# Mutating a nanobody against ureidoglycolate lyase

The nanobody covers a patch of bacterial ureidoglycolate lyase made mostly of loops, with a small contribution from strands. Exposed hydrophobic side chains lie there among acidic ones. All structures and binding effects described here are computed predictions, not laboratory measurements.

Target sequence: MSQPITLTIEPLTQTAFAPYGDVIETEDRDSMPMNAGMAQRFHALADVDVIGEEGRGIISLVEAKLFEMPKTVTFVERHPLGSQAFIPMDDTPFLVVVAPPTDKVDLNQMKAFITNGRQGINYHRGTWHHVLLTPFAPMRFICVDRAGKGNNCEEFWFSEGEQPYLSQS

Starting nanobody: QVQLQESGGGLVQAGGSLRLSCAASGSTSSILGMGWYRQAPGKQRELVAVIFKREPNYADSVKGRFTISRDNAKNTVYLQMDSLRPEDTAVYYCNAATLADRLRFYWGQGTQVTVSS

The two are predicted to dock like this:
Amino acid sequence: MSQPITLTIEPLTQTAFAPYGDVIETEDRDSMPMNAGMAQRFHALADVDVIGEEGRGIISLVEAKLFEMPKTVTFVERHPLGSQAFIPMDDTPFLVVVAPPTDKVDLNQMKAFITNGRQGINYHRGTWHHVLLTPFAPMRFICVDRAGKGNNCEEFWFSEGEQPYLSQS
Amino acid sequence: QVQLQESGGGLVQAGGSLRLSCAASGSTSSILGMGWYRQAPGKQRELVAVIFKREPNYADSVKGRFTISRDNAKNTVYLQMDSLRPEDTAVYYCNAATLADRLRFYWGQGTQVTVSS
Repeated sequence: MSQPITLTIEPLTQTAFAPYGDVIETEDRDSMPMNAGMAQRFHALADVDVIGEEGRGIISLVEAKLFEMPKTVTFVERHPLGSQAFIPMDDTPFLVVVAPPTDKVDLNQMKAFITNGRQGINYHRGTWHHVLLTPFAPMRFICVDRAGKGNNCEEFWFSEGEQPYLSQS
Repeated sequence: QVQLQESGGGLVQAGGSLRLSCAASGSTSSILGMGWYRQAPGKQRELVAVIFKREPNYADSVKGRFTISRDNAKNTVYLQMDSLRPEDTAVYYCNAATLADRLRFYWGQGTQVTVSS
């Protein structure tokens, strides 16, 4: 019998996420005072990586609807010309599914994570990822990524019998 | 491990009301959120309502008619269903999402709701 892989959904940490991107958070991160001590800056939690013709960083807002938790991962996408950050404007957890930025999707290195309500993410350039998964509430995000010329979206679609499962009962 | 037990289903005429209950037991301290799904004969299971912390959210088809609420002391979630329609006929399943070492989903056995015209 064919047994497609199952991705357990683990708490997001910078250590676990490092092959895929950056975790945008303040817990346990270095900071520096500013404004005569009236503010703290958590500097350079992520780089905005932009390459290619007429590439530039842009800031967008994304309004995500309540997204019913899928049983399987049907496809992933990647952005070969830039990084992509999603910074929630809500304190609700969301889910991410990722694979390293290799030419082919490496199923053995796929991971699924849940955020803790105080974390954003930045996918490194070329990181394979599923679209936003917001199963607990609609959510709003600040999105920082690339605009410019060139093809900045590549998709990989799993065959039906090879789709990873996202959770177990 | 979490166990979920639904109750409150039954037969009701269109326009009527029912209140479903779902009691959670076991390792309930790890519950992040709870919700209700339904499955009509020959159809896929669909989300009805979810509650995370104190925030309820609903599928468009039930907004304004259904209300989800949670009693933290009893580890129980409720679905108040008003203005019921024949198309609400389905088996209703309680769902819980838990987070300890990983995110897990638990389901109840289901309770039948039948809305007659």

Numbering runs sequentially along each chain, without an antibody scheme. Every mutation is in the nanobody, and each mutant is compared with the template, the best design so far.

## Asp101 to Gly and Leu103 to Val

In CDR3, Asp101 only brushes target Glu10 and Pro11. Leu103 rests against target Ile9, Leu95 and Ile114, and forms a backbone hydrogen bond with Ile9. Predicted affinity falls, and the template stays. Val103 keeps the hydrogen bond but no longer reaches Leu95. A poorer hydrophobic fit or a loop loosened by glycine could be responsible.

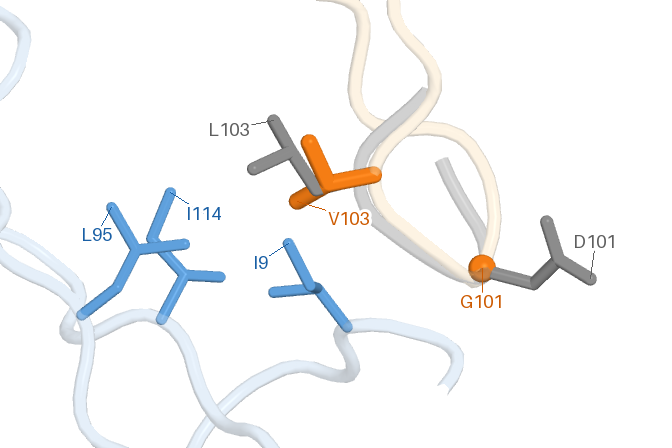
Leu103 to Val and Asp101 to Gly near target Ile9, Leu95 and Ile114, with old side chains gray, new ones orange and target residues blue. These views use one predicted model apiece and draw its polar contacts as dashes; the discussion ignores those that don't recur across predictions.

## Leu32 to Met, Leu103 to Arg and Phe105 to Trp

Leu32, in CDR1, grazes target Ile114 and Phe136. Leu103 occupies its hydrophobic patch, and Phe105 meets target Met69 and Ser167. This mutant ranks far lower and cannot be placed reliably on the target. Burying arginine's charge is a plausible cost, although any of the three mutations may contribute.

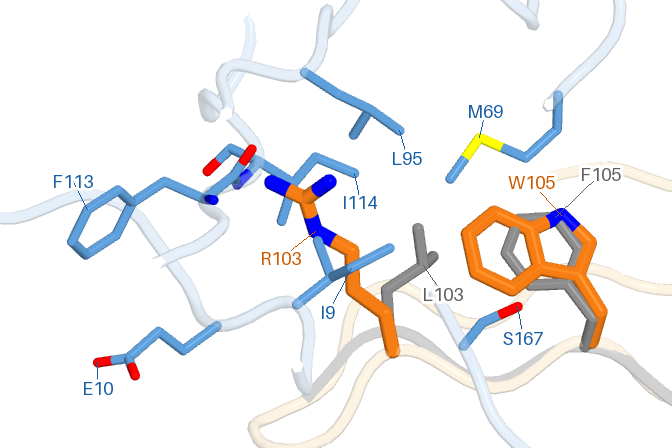
Phe105 to Trp and Leu103 to Arg, overlaid on the template's pose, near target Ile9, Met69, Leu95 and Ile114.

## Leu32 to Asp and Leu103 to Tyr

The same two leucines change, one at the edge of target Phe136 and the other against target Ile9, Leu95 and Ile114. The pair is predicted to weaken binding greatly, and the binding mode becomes uncertain. Aspartate brings charge toward a nonpolar surface, while tyrosine may be too bulky for leucine's place.

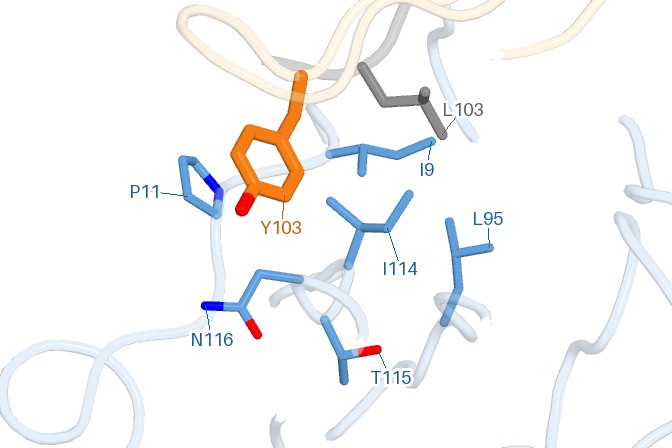
Leu103 to Tyr near target Ile9, Pro11, Leu95 and Ile114.

## Leu103 to Asn

Here Leu103, the partner of target Ile9, Leu95 and Ile114, changes alone. Predicted affinity falls sharply, with no dependable pose. Asparagine is close to leucine in size but polar, so the result suggests that this site needs a hydrophobic side chain.

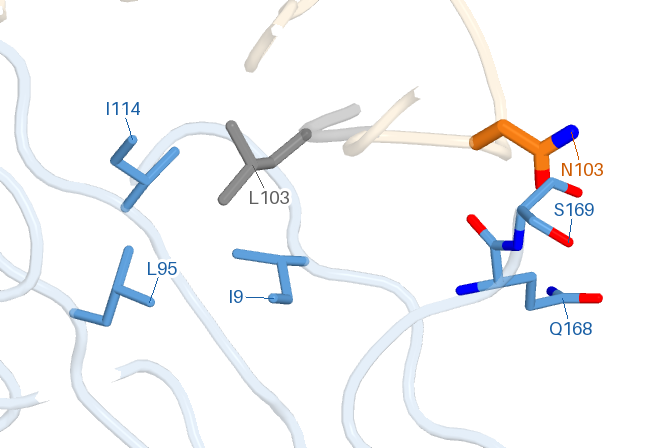
Leu103 to Asn, overlaid on the template's pose, near target Ile9, Leu95 and Ile114.

## Phe52 to Gly and Phe105 to Ile

Phe52, in CDR2, lies against target Thr92, Pro93 and Phe136, and Phe105 against target Met69 and Ser167. The mutant underperforms badly in silico and finds no convincing orientation. Losing both rings probably removes much nonpolar contact, but their shares cannot be separated.

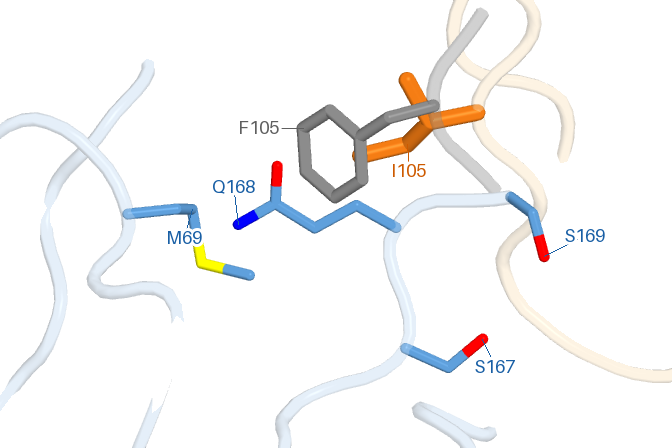
Phe105 to Ile near target Met69, Ser167, Gln168 and Ser169.

## Asn57 to Leu and Phe105 to Ser

Asn57, in CDR2, touches target Ala137 and Pro138, while Phe105 covers target Met69. These mutations are predicted to destabilize the complex severely, leaving its geometry unresolved. Serine may leave Met69 uncovered, and leucine may fit poorly where a polar amide sat.

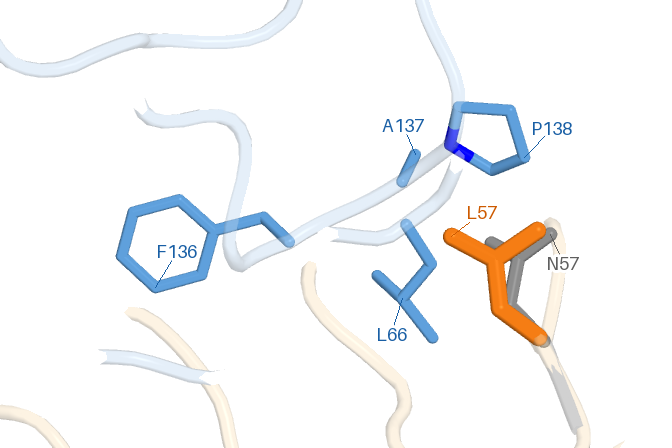
Asn57 to Leu, overlaid on the template's pose, near target Leu66, Phe136, Ala137 and Pro138.

## Leu32 to Met and Asp101 to Ile

Both old residues are peripheral, Leu32 beside target Ile114 and Phe136, and Asp101 beside target Glu10 and Pro11. Predicted affinity is essentially unchanged, so the template stays. Met32 settles against target Pro93, Ile114 and Phe136, Ile101 remains marginal, and the nanobody's Leu103 loses target Leu95. The gain and loss may cancel, or neither may matter much.

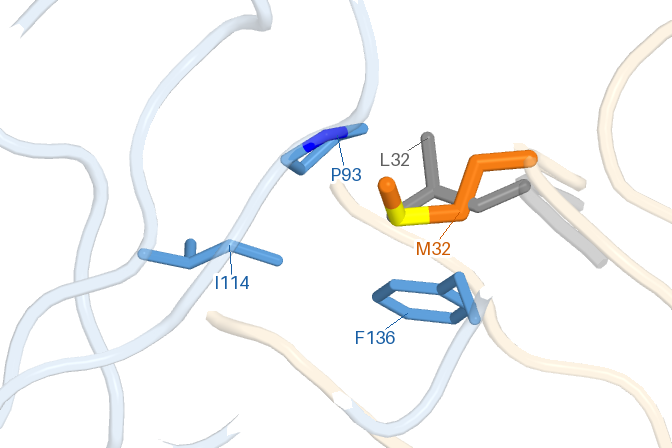
Leu32 to Met near target Pro93, Ile114 and Phe136.

## Leu99 to Arg and Asp101 to Ser

Leu99, in CDR3, leans on target Ile114, whereas Asp101 makes little contact. The mutant ranks far lower, and its placement is unreliable. Arginine is the likelier cause, since it puts a charge at a hydrophobic contact, but the pair does not establish this.

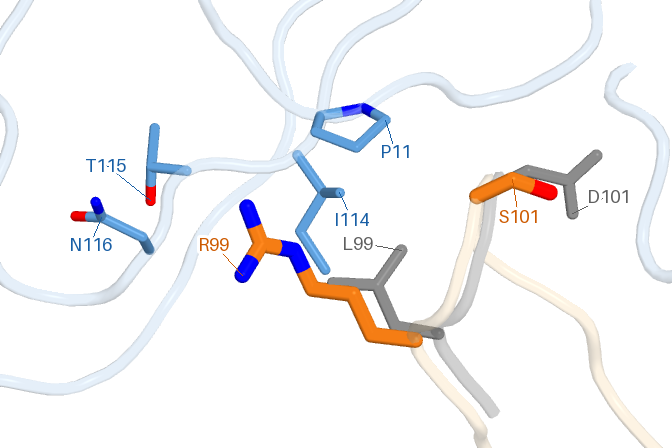
Leu99 to Arg and Asp101 to Ser near target Pro11, Ile114, Thr115 and Asn116.

## Phe52 to Tyr

The ring of Phe52 contacts target Thr92, Pro93 and Phe136. Adding a hydroxyl is predicted to strengthen binding, and this mutant becomes the template. Tyr52 keeps the same partners, while the nanobody's Lys53 loses its salt bridge to target Asp91. These contacts do not explain the gain, though a hydroxyl may suit the polar edge of the patch.

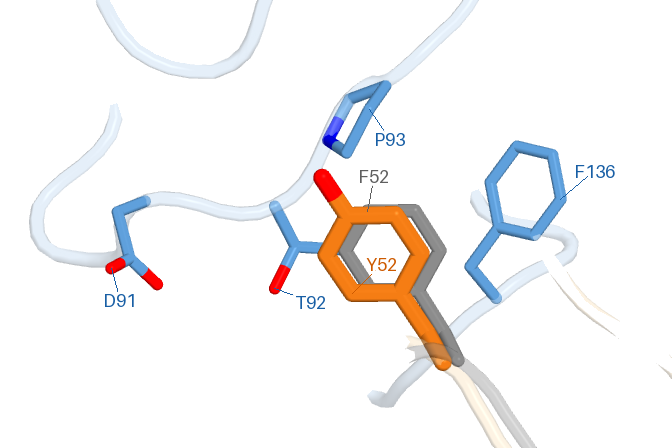
Phe52 to Tyr near target Asp91, Thr92, Pro93 and Phe136.

## Tyr52 to Val and Arg104 to Tyr

Tyr52 spans target Thr92, Pro93 and Phe136, and Arg104 skims target Gln168. Predicted affinity falls steeply. Val52 retains only Phe136, and Tyr104 meets target Ser169. The nanobody's Asn57 gains a hydrogen bond to the Phe136 backbone, but its Glu55 approaches the like-charged target Asp91. Lost ring contact and charge repulsion could both contribute.

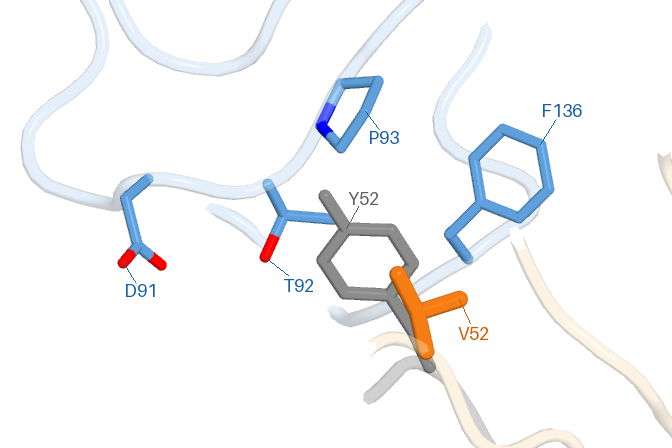
Tyr52 to Val near target Asp91, Thr92, Pro93 and Phe136.

## Asp101 to Thr

Asp101 sits at the fringe of target Glu10 and Pro11. The mutant ranks about level with the template, which is retained. Thr101 is equally peripheral, suggesting that the charge here matters little.

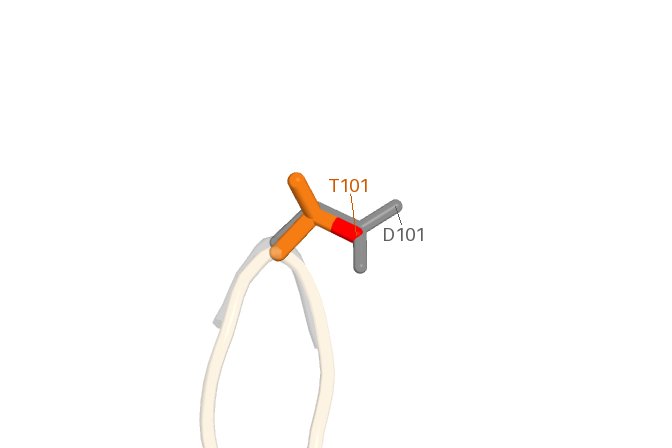
Asp101 to Thr, with no target residue near enough to be drawn.

## Asn57 to Trp, Arg102 to His and Phe105 to Arg

Asn57 touches target Ala137 and Pro138, and Arg102 touches target Thr8. In this template, Phe105 contacts target Met69 and Gln168 and forms a backbone hydrogen bond with the latter. The mutant underperforms heavily in silico, with no trustworthy docking position. Tryptophan may crowd its site and arginine may suit Met69 poorly, but no mutation is isolated.

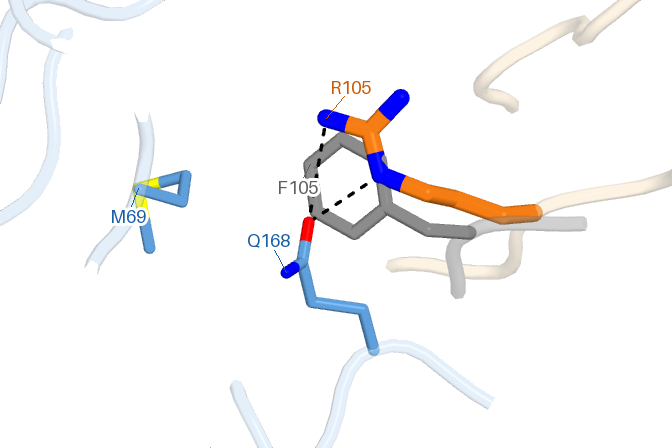
Phe105 to Arg near target Met69 and Gln168.

## Tyr52 to Ser, Asn57 to Gln and Arg102 to Leu

Tyr52 covers target Thr92, Pro93 and Phe136, Asn57 meets target Ala137 and Pro138, and Arg102 meets target Thr8. Together the mutations are predicted to weaken binding greatly. Gln57 adds target Leu66, Leu102 adds target Glu10, and the nanobody's Arg54 forms a salt bridge with target Asp91. Ser52, however, only grazes Phe136, so the missing ring may outweigh these additions.

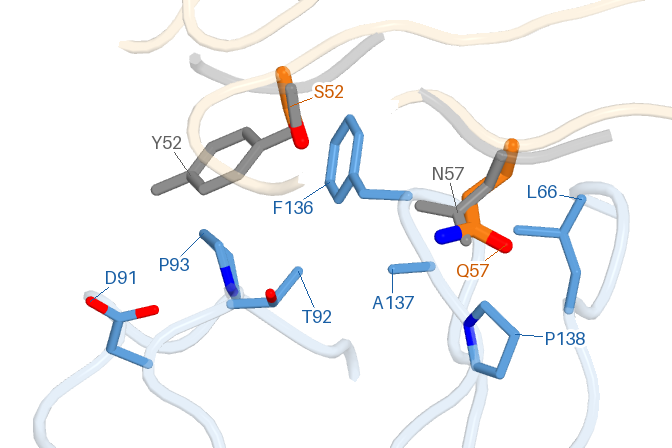
Asn57 to Gln and Tyr52 to Ser near target Leu66, Thr92, Pro93, Phe136 and Pro138.

## Pro56 to Gly and Phe105 to Tyr

Pro56, in CDR2, has no persistent target contact, while Phe105 lies against target Met69 and Gln168. Predicted affinity rises, and both mutations enter the template. Tyr105 preserves those contacts and the backbone hydrogen bond, Gly56 stays clear of the target, and the nanobody's Lys53 regains its salt bridge to target Asp91. Glycine may let CDR2 adjust, but the benefit could equally come from tyrosine.

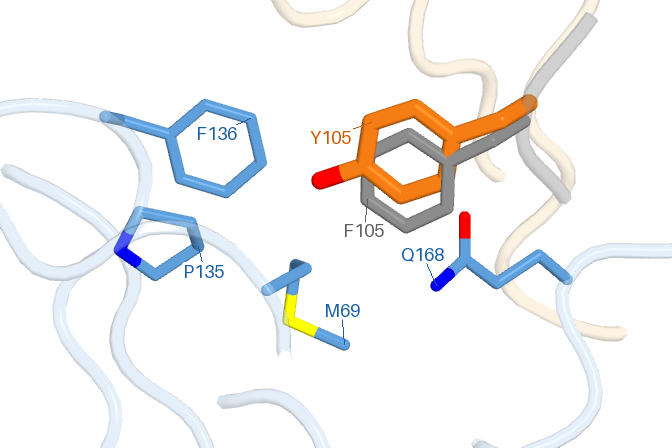
Phe105 to Tyr near target Met69, Pro135, Phe136 and Gln168.

## Asn57 to Leu

Asn57, still against target Ala137 and Pro138, now changes alone. The mutant ranks far lower. Leu57 keeps both partners and adds target Leu66, but the nanobody's Val50 loses Leu66, and its framework Leu47 loses both contact and a backbone hydrogen bond with target Glu68. Leucine appears to displace its neighbors, which may also help explain the earlier Leu57 mutant.

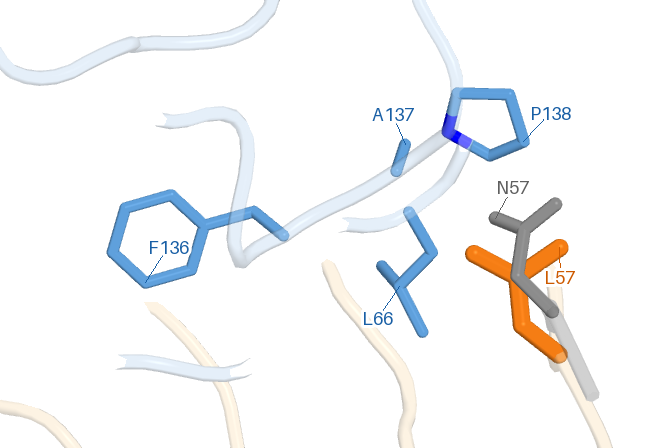
Asn57 to Leu near target Leu66, Phe136, Ala137 and Pro138.

## Leu99 to Asp

In the current template, Leu99 rests on target Pro11 and Ile114. Aspartate is predicted to destabilize the complex, so leucine stays. Asp99 hardly reaches either partner. Together with the Arg99 mutant, this suggests that neither charge replaces a hydrophobic side chain well here.

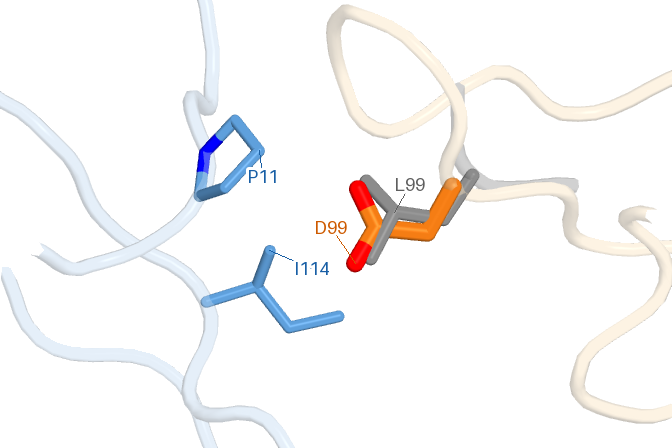
Leu99 to Asp near target Pro11 and Ile114.

## Gly33 to Ala, Asn57 to Ser and Asp101 to Glu

Gly33, in CDR1, makes no lasting contact, Asn57 touches target Ala137 and Pro138, and Asp101 borders target Glu10 and Pro11. This mutant outperforms the template in silico and replaces it. Ala33 now meets target Phe136, which the nanobody's Tyr52 relinquishes. Ser57 contacts target Leu66 and Ala137, and Glu101 remains peripheral. Alanine may fill a small gap and serine may ease crowding, but neither can be credited separately.

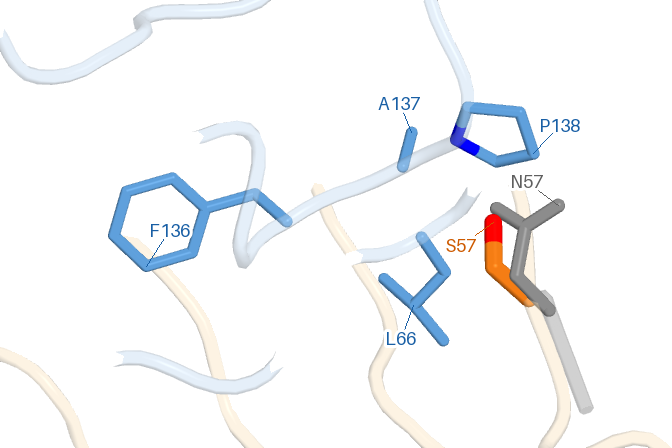
Asn57 to Ser near target Leu66, Phe136, Ala137 and Pro138.

## The resulting design

The best design carries Gly33 to Ala, Phe52 to Tyr, Pro56 to Gly, Asn57 to Ser, Asp101 to Glu and Phe105 to Tyr. It ranks far higher than the start, and its interface is predicted with confidence.

Final nanobody: QVQLQESGGGLVQAGGSLRLSCAASGSTSSILAMGWYRQAPGKQRELVAVIYKREGSYADSVKGRFTISRDNAKNTVYLQMDSLRPEDTAVYYCNAATLAERLRYYWGQGTQVTVSS

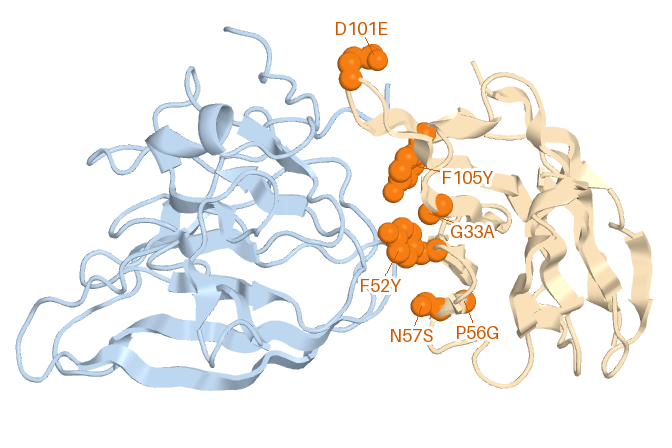
The final complex, with the target pale blue, the nanobody pale orange and side chains that differ from the start as orange spheres.

## What this target wants from a binder

The predictions favor leucine at nanobody positions 99 and 103, covering target Pro11, Ile9 and Ile114. Backbone hydrogen bonds from Leu103 to target Ile9 and from Tyr105 to target Gln168 secure CDR3 in the model. Target Phe136 gathers the nanobody's nonpolar Leu32, Ala33, Val50 and Ala97.

Aromatic rings are favored at positions 52 and 105, although the evidence for 105 comes only from combined mutations. In the final model, Tyr105 covers target Met69, and Tyr52 lies on target Thr92 and Pro93 while hydrogen bonding to the backbone of target Asp91, the salt bridge partner of Lys53. Position 57 appears to prefer a small polar residue that leaves framework Leu47 against target Leu66 and Glu68. Position 101 tolerates several side chains.

The predictions argue against charged or polar residues at 99 and 103, loss of the ring at 52, and large or hydrophobic residues at 57. An added contact is unlikely to help if it displaces those already holding the interface together.